Tuning a nanobody against a bacterial HicB family protein

The site on this bacterial HicB family protein asks a binder to handle several kinds of chemistry at once. A helix presents aromatic rings that need nonpolar cover, then ends in a run of arginines, while a neighboring strand and loop offer backbone groups and an acidic side chain that need polar partners. All structures and binding effects described here are computed, and none has been measured.

Target sequence: MMRYRGYEARVEPDPRAGILHGEVVGIRDVITFQAESADQIEQAFHDSVDYYLGFCRRRGEHPETPGQ

Starting nanobody (VHH): QVQLVESGGGSVQAGGSLRLSCAASGNLSSFYAMGWFRQGPGKEREGVASILIKSRSKYYTDSVKGRFTISQDNAKNTIYLQMNSLKPEDTAMYFCAGDSEAKKGSYLGEDADYWGRGTQVTVSS

The two are predicted to dock like this:
Amino acid sequence: MMRYRGYEARVEPDPRAGILHGEVVGIRDVITFQAESADQIEQAFHDSVDYYLGFCRRRGEHPETPGQ
Amino acid sequence: QVQLVESGGGSVQAGGSLRLSCAASGNLSSFYAMGWFRQGPGKEREGVASILIKSRSKYYTDSVKGRFTISQDNAKNTIYLQMNSLKPEDTAMYFCAGDSEAKKGSYLGEDADYWGRGTQVTVSS
């Protein structure tokens, strides 16, 4: 599992599409990301979490935190 | 120089569906993020949905979760907003917006690099 800014994600390969799929775990909101390689998937995870937090802040909404 | 052109707006009864399209005049790969905003009568313009073009990560405001779906088709340089179970409060002018890769790390907001002219969606009860 990858960890970033208090979030965790699992990654599963999709060999037919030639990509890796990731999903943030432990929250009700759906945060997913994809990339073509292991080198890129960690950055995609970081980008997806950063964007989620900014998206919530811009709308005045509280982001979910894992375990709450 | 990039132009964004929305289409697919119209009138529909509550419970109905519409699909909005936003065609870009250049490759979607030049964008970091794209998304949809809307402005209803007497309201400020608000973000509805965003997509990160490379990772395909998707984000929705709470009022549309489970009803709206953002997607992209790189071959057509187009993003879409599929709107299901429409309600009268979804009535608004819908705008497409985008930030270039140069704004990586920024959030798609009112300062977006590119804006479309909007397409009207009207949902009658």

Numbering is sequential along each chain, with no antibody scheme. In the starting model, the binder surrounds target Y51 with Y32 and A33 of CDR1, S50, L52 and Y59 of CDR2, and Y107 and L108 of CDR3. CDR2 also lies along the target strand from T32 to Q34, and the framework reaches target D29 and R59. Each mutant is made from, and compared with, the working design, meaning the best so far.

1. S50Y+K104R is predicted to be beneficial and becomes the working design. In CDR2, the serine hydrogen bonds to target Y51. The tyrosine gives up that bond but lies against target Y51 and F55 and hydrogen bonds to the backbone of target Y52. Nearby, binder S57 gains a hydrogen bond to target S48. CDR3 position 104 only grazes the target as either residue, so the added aromatic packing is the likelier cause, although this mutant cannot separate the changes.

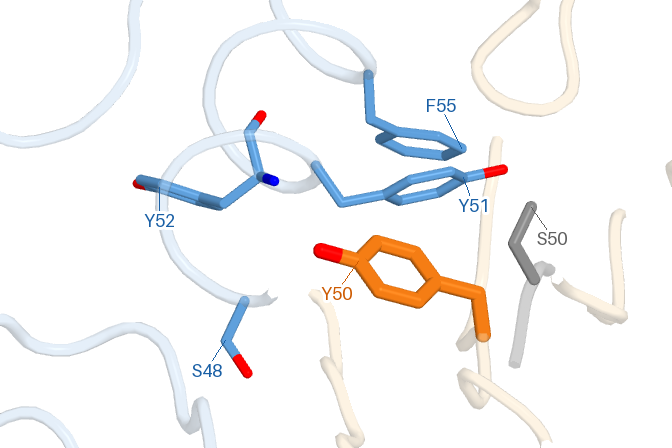
S50Y beside target S48, Y51, Y52 and F55, with the old side chain gray, the new one orange and target residues blue. The close-ups each come from a single predicted structure, whose polar contacts are dashed; only those that persist from model to model count as bonds in the text.

2. S106D, in CDR3, is predicted to be beneficial and is carried forward. The serine reaches target R58 through a backbone hydrogen bond, whereas the aspartate forms salt bridges with target R57 and R58. Framework E46 also pairs with target R59, and binder Y32 hydrogen bonds to target D47, while the backbone of binder L108 releases target Y51. Negative charge seems to suit the basic end of the helix.

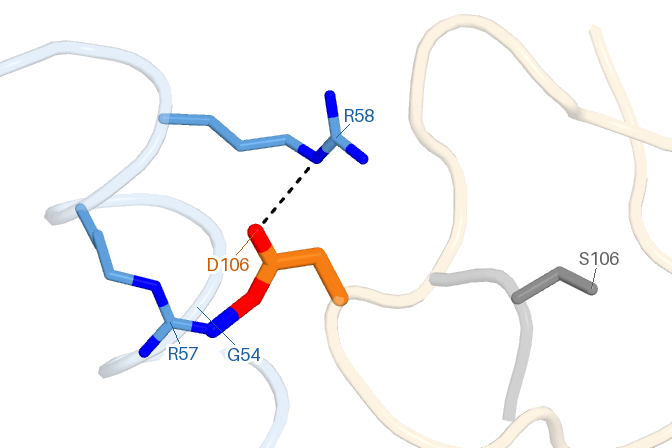
S106D with target G54, R57 and R58, the old binder superimposed on the new pose.

3. For K54A+D106S, the predicted effect is deleterious. K54 in CDR2 only brushes target Q34 and Q40, and alanine makes no steady contact. Restoring serine at 106 exchanges the salt bridges for the old backbone bond to target R58, and binder E46 loses target R59. The lost charge pairing probably explains the result, though K54A may contribute.

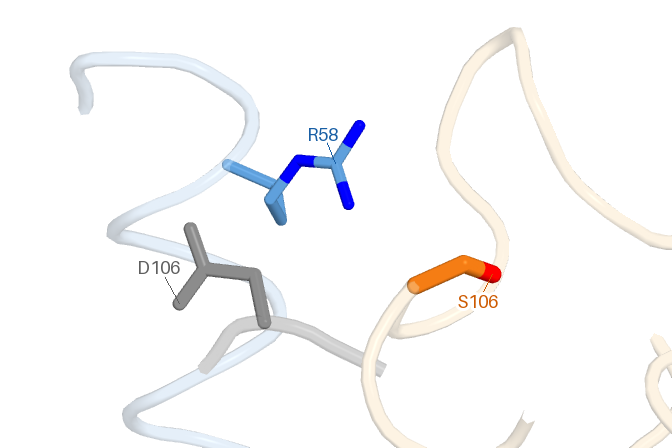
D106S with target R58, the old binder superimposed on the new pose.

4. S55Y+D106W is predicted to be strongly deleterious. In CDR2, the tyrosine keeps the serine's backbone pairing with target Q34, adds packing against target A44 and D47, and hydrogen bonds to the latter. The tryptophan, however, merely skims target Y51 and R58, and the salt bridges of binder positions 106 and 46 are gone. Bulk looks like a poor substitute for charge here, but the effect of S55Y alone is unknown.

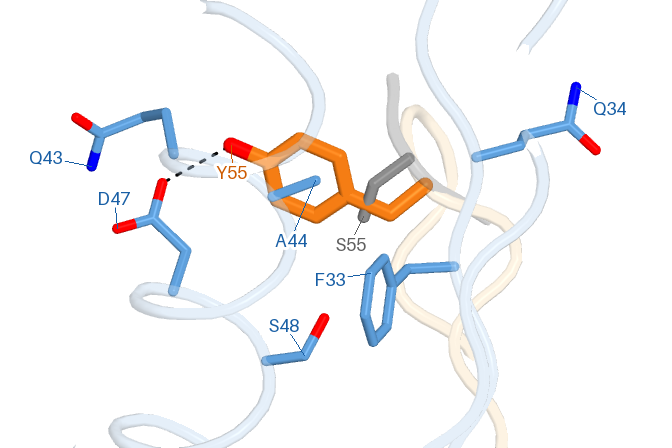
S55Y among target F33, Q34, Q43, A44, D47 and S48.

5. The prediction for A33V, in CDR1, is strongly deleterious. Alanine and valine both touch target Y51, so the local contacts do not explain the loss. Elsewhere, binder Y32 loses its hydrogen bond to target D47, and binder E46 parts from target R59. Perhaps a branched side chain is too large beside the ring and disturbs how the binder sits.

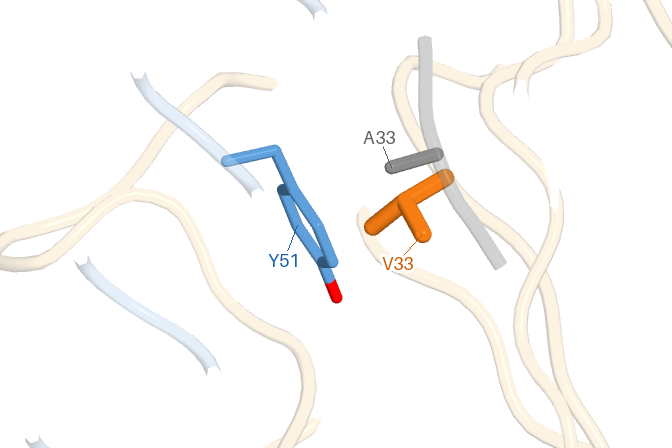
A33V next to target Y51.

6. D111W, in CDR3, is predicted to be deleterious. The aspartate has only marginal contact with target R58, while the tryptophan rests against target Y51 and F55 and hydrogen bonds to the former. The binder shifts, gaining backbone pairing with target V30 and T32 but losing the salt bridge from its E46 to target R59. The new contacts apparently do not repay the rearrangement and the removal of an acid near the arginines.

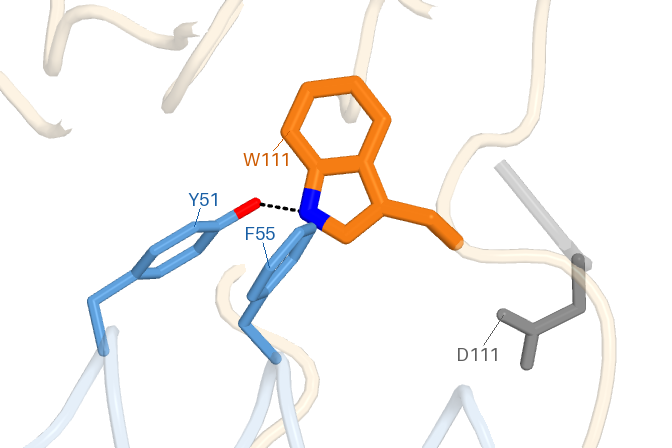
D111W with target Y51 and F55, the old binder superimposed on the new pose.

7. The reversion Y50S is predicted to be strongly deleterious. Serine recovers its hydrogen bond to target Y51 but no longer reaches target F55 or the backbone of target Y52, and binder S57 loses its bond to target S48. Because binder R104 stays in place, this mutant isolates the tyrosine and supports crediting it for the gain in mutant 1.

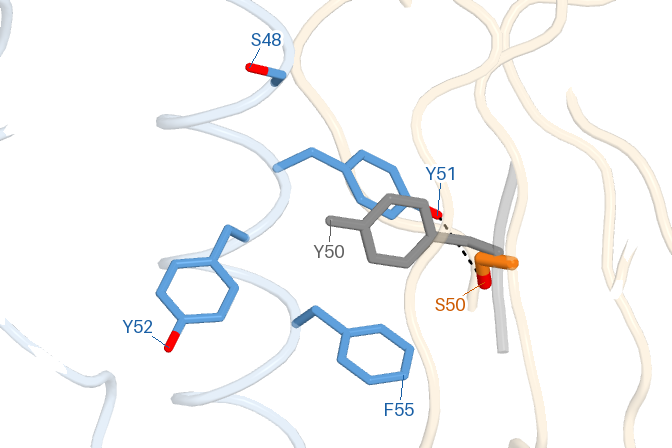
Y50S beside target S48, Y51, Y52 and F55.

8. R56Y, in CDR2, is predicted to be neutral, and the working design keeps arginine. Either side chain leans on target Q34, and an added contact between binder Y59 and target C56 makes no evident difference. The positive charge at this binder position appears dispensable.

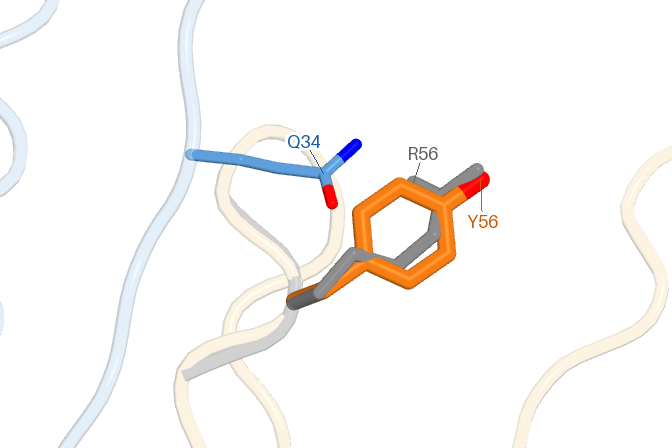
R56Y next to target Q34.

9. With Y50S+L52V, the predicted effect is strongly deleterious. In the working design, binder Y50 covers target Y51 and F55, and its CDR2 neighbor L52 covers target D47 and Y51. The mutant cannot be placed reliably, so its contacts are unknown. Shortening both side chains plausibly removes too much packing, but Y50S is already costly alone, and the valine's share is unclear.

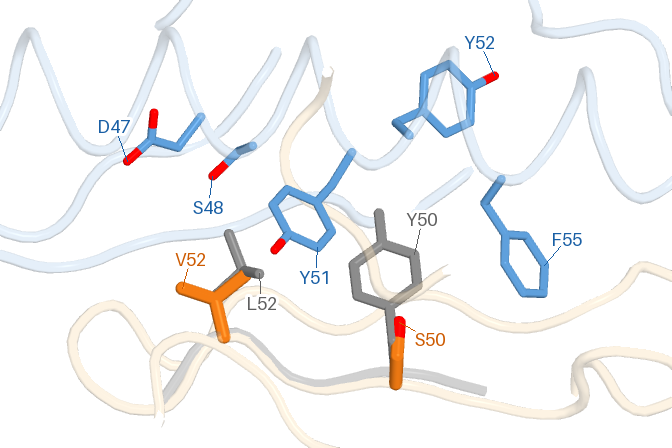
Y50S+L52V overlaid on the earlier design's pose, with target D47, S48, Y51, Y52 and F55.

10. Y50R is predicted to be strongly deleterious. No trustworthy pose emerges, so any explanation is tentative. Arginine is long, but it lacks the ring that fits against target Y51 and F55, and it would bring a charge into an aromatic patch. Reach alone does not seem sufficient at this position.

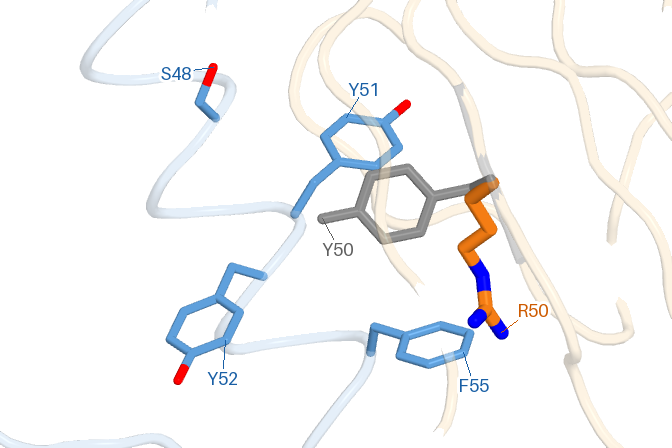
Y50R overlaid on the earlier design's pose, with target S48, Y51, Y52 and F55.

11. Y59R, in CDR2, has a deleterious predicted effect. The tyrosine hydrogen bonds to target D29 while nestling against that residue and target Y52 and F55. Arginine makes a salt bridge with target D29 and touches target I31, but leaves the aromatic rings, and binder E46 loses its salt bridge. Satisfying the acid apparently does not make up for the lost packing.

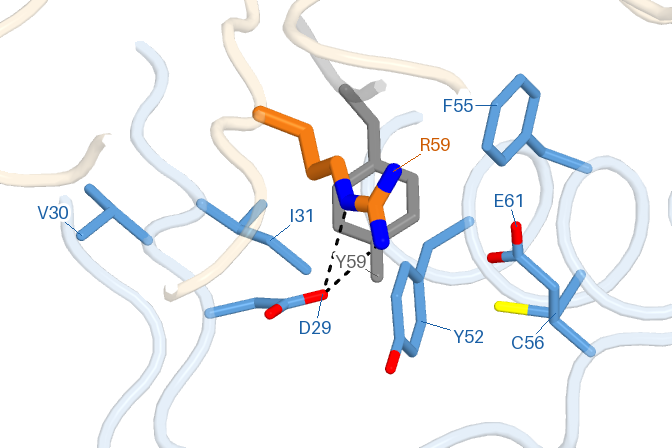
Y59R among target D29, V30, I31, Y52, F55, C56 and E61.

12. L52Y is predicted to be strongly deleterious. The tyrosine retains the leucine's contacts with target D47 and Y51, adds target S48, and hydrogen bonds to the helix backbone. Yet the pose moves: binder S55 loses its backbone pairing with target Q34, and framework E46 and G47 lose their polar links to target R59. Although backbone bonds form elsewhere, the larger ring probably pushes the binder out of a better fit.

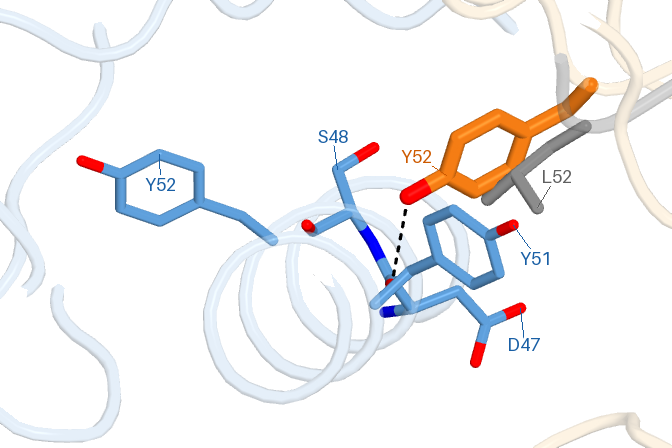
Binder change L52Y beside target D47, S48, Y51 and Y52.

13. For L52Y+S57L, the prediction is strongly deleterious. Binder S57, in CDR2, links strand and helix by hydrogen bonding to the backbone of target T32 and to target S48. Leucine replaces those bonds with packing against target F33, A44, D47 and S48. The new tyrosine still meets target D47 and Y51, but the binder shifts and its Y32 and A33 come away from target Y51. The pair may overcrowd this region, though L52Y alone could account for a large loss.

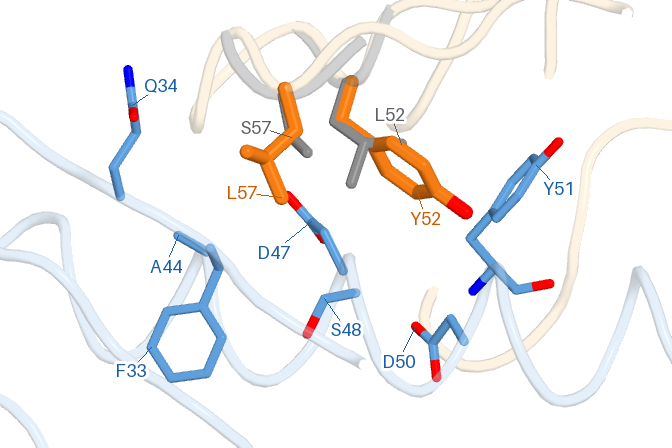
L52Y+S57L with target F33, Q34, A44, D47, S48, D50 and Y51, the old binder superimposed on the new pose.

14. S57A is predicted to be strongly deleterious. Alanine touches target S48 but loses the hydrogen bonds to it and to target T32. The disturbance spreads, with binder Y50 losing its bond to the backbone of target Y52 and binder Y59 its bond to target D29. Since only a hydroxyl is removed, that group seems to organize the surrounding polar network.

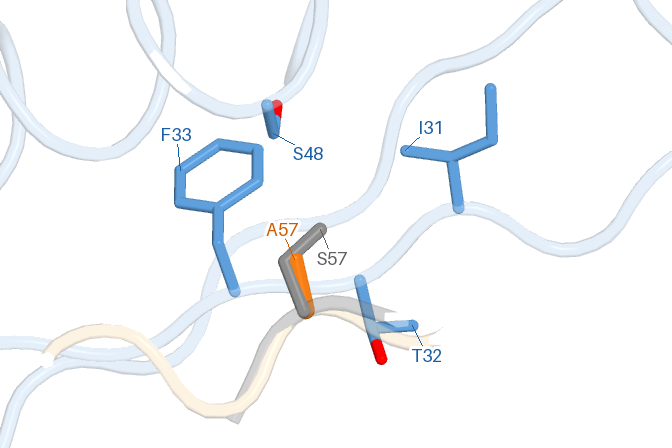
S57A among target I31, T32, F33 and S48.

15. L108M, in CDR3, is predicted to be beneficial and joins the working design. Leucine makes only glancing contact with target Y51, whereas with methionine the backbone hydrogen bond to that residue returns. The flexible, unbranched side chain may let the loop settle while binder D106 and E46 remain paired with target arginines. The bond alone is an incomplete explanation, since it also appears in several mutants predicted to be deleterious.

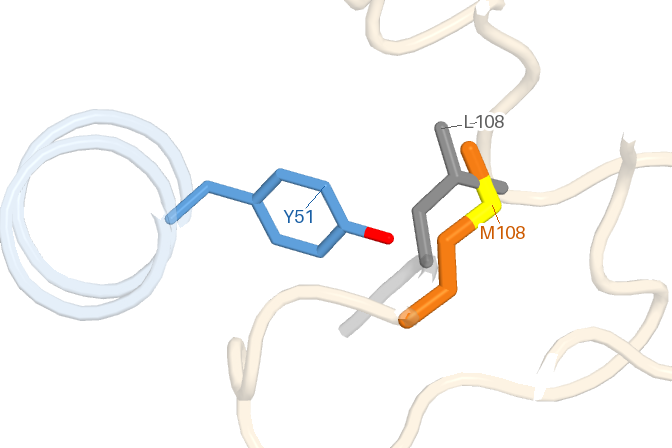
L108M next to target Y51.

16. The predicted effect of Y59F is strongly deleterious, so the tyrosine stays. Phenylalanine keeps target Y52 and F55 as neighbors but loses target D29, lying against target S48 and Y51 instead. Binder E46 also loses target R59. Taken with Y59R, this suggests that the position needs both a ring and a hydrogen bond donor.

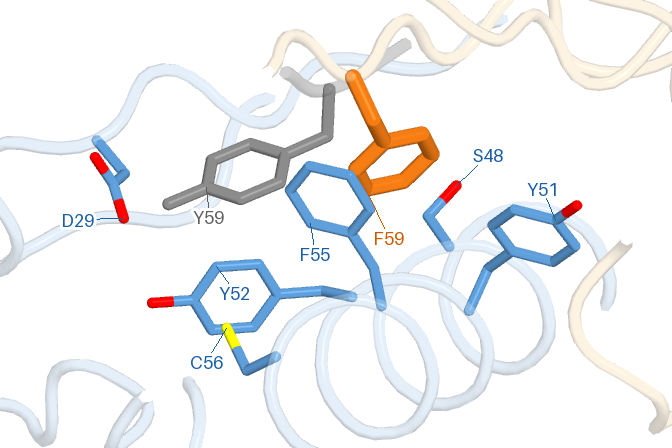
Y59F among target D29, S48, Y51, Y52, F55 and C56.

The best design overall carries S50Y+K104R+S106D+L108M. It is predicted to be far better than the start, and its interface is modelled with confidence.

Final sequence: QVQLVESGGGSVQAGGSLRLSCAASGNLSSFYAMGWFRQGPGKEREGVAYILIKSRSKYYTDSVKGRFTISQDNAKNTIYLQMNSLKPEDTAMYFCAGDSEAKRGDYMGEDADYWGRGTQVTVSS

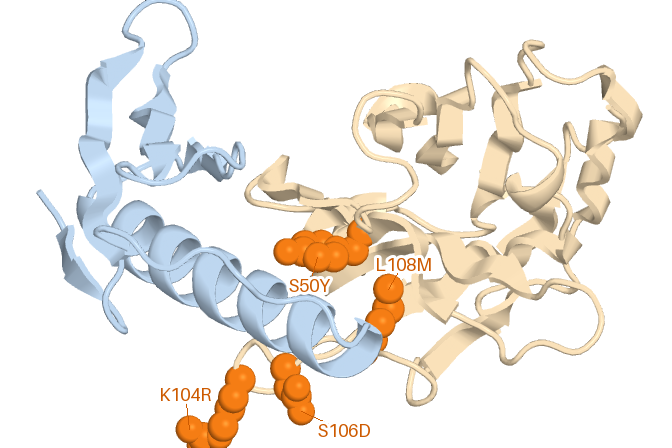
The final complex, with the target pale blue, the binder pale orange and side chains that differ from the start as orange spheres.

The predictions favor a binder that fits closely around target Y51 and F55. Tyrosines at binder positions 50 and 59 combine aromatic packing with hydrogen bonding, supported by a small alanine at 33, leucine at 52 and methionine at 108. Binder Y32 and Y107 also line this patch, though neither is varied. Between strand and helix, the favored residue at binder position 57 is serine, small and able to bond to both. At the basic end of the helix the models prefer acids, with binder D106, D111 and E46 pairing in the final complex with target R57, R58 and R59, respectively. Binder position 56 tolerates tyrosine, and R104 has no demonstrated contribution of its own.

The predictions disfavor extra bulk at binder positions 33 and 52, loss of the ring at 50 or 59, loss of the hydroxyl at 57 or 59, and trading the CDR3 acids for uncharged side chains. Added local contacts are not expected to help when they come at the cost of the established pose and its charge pairs.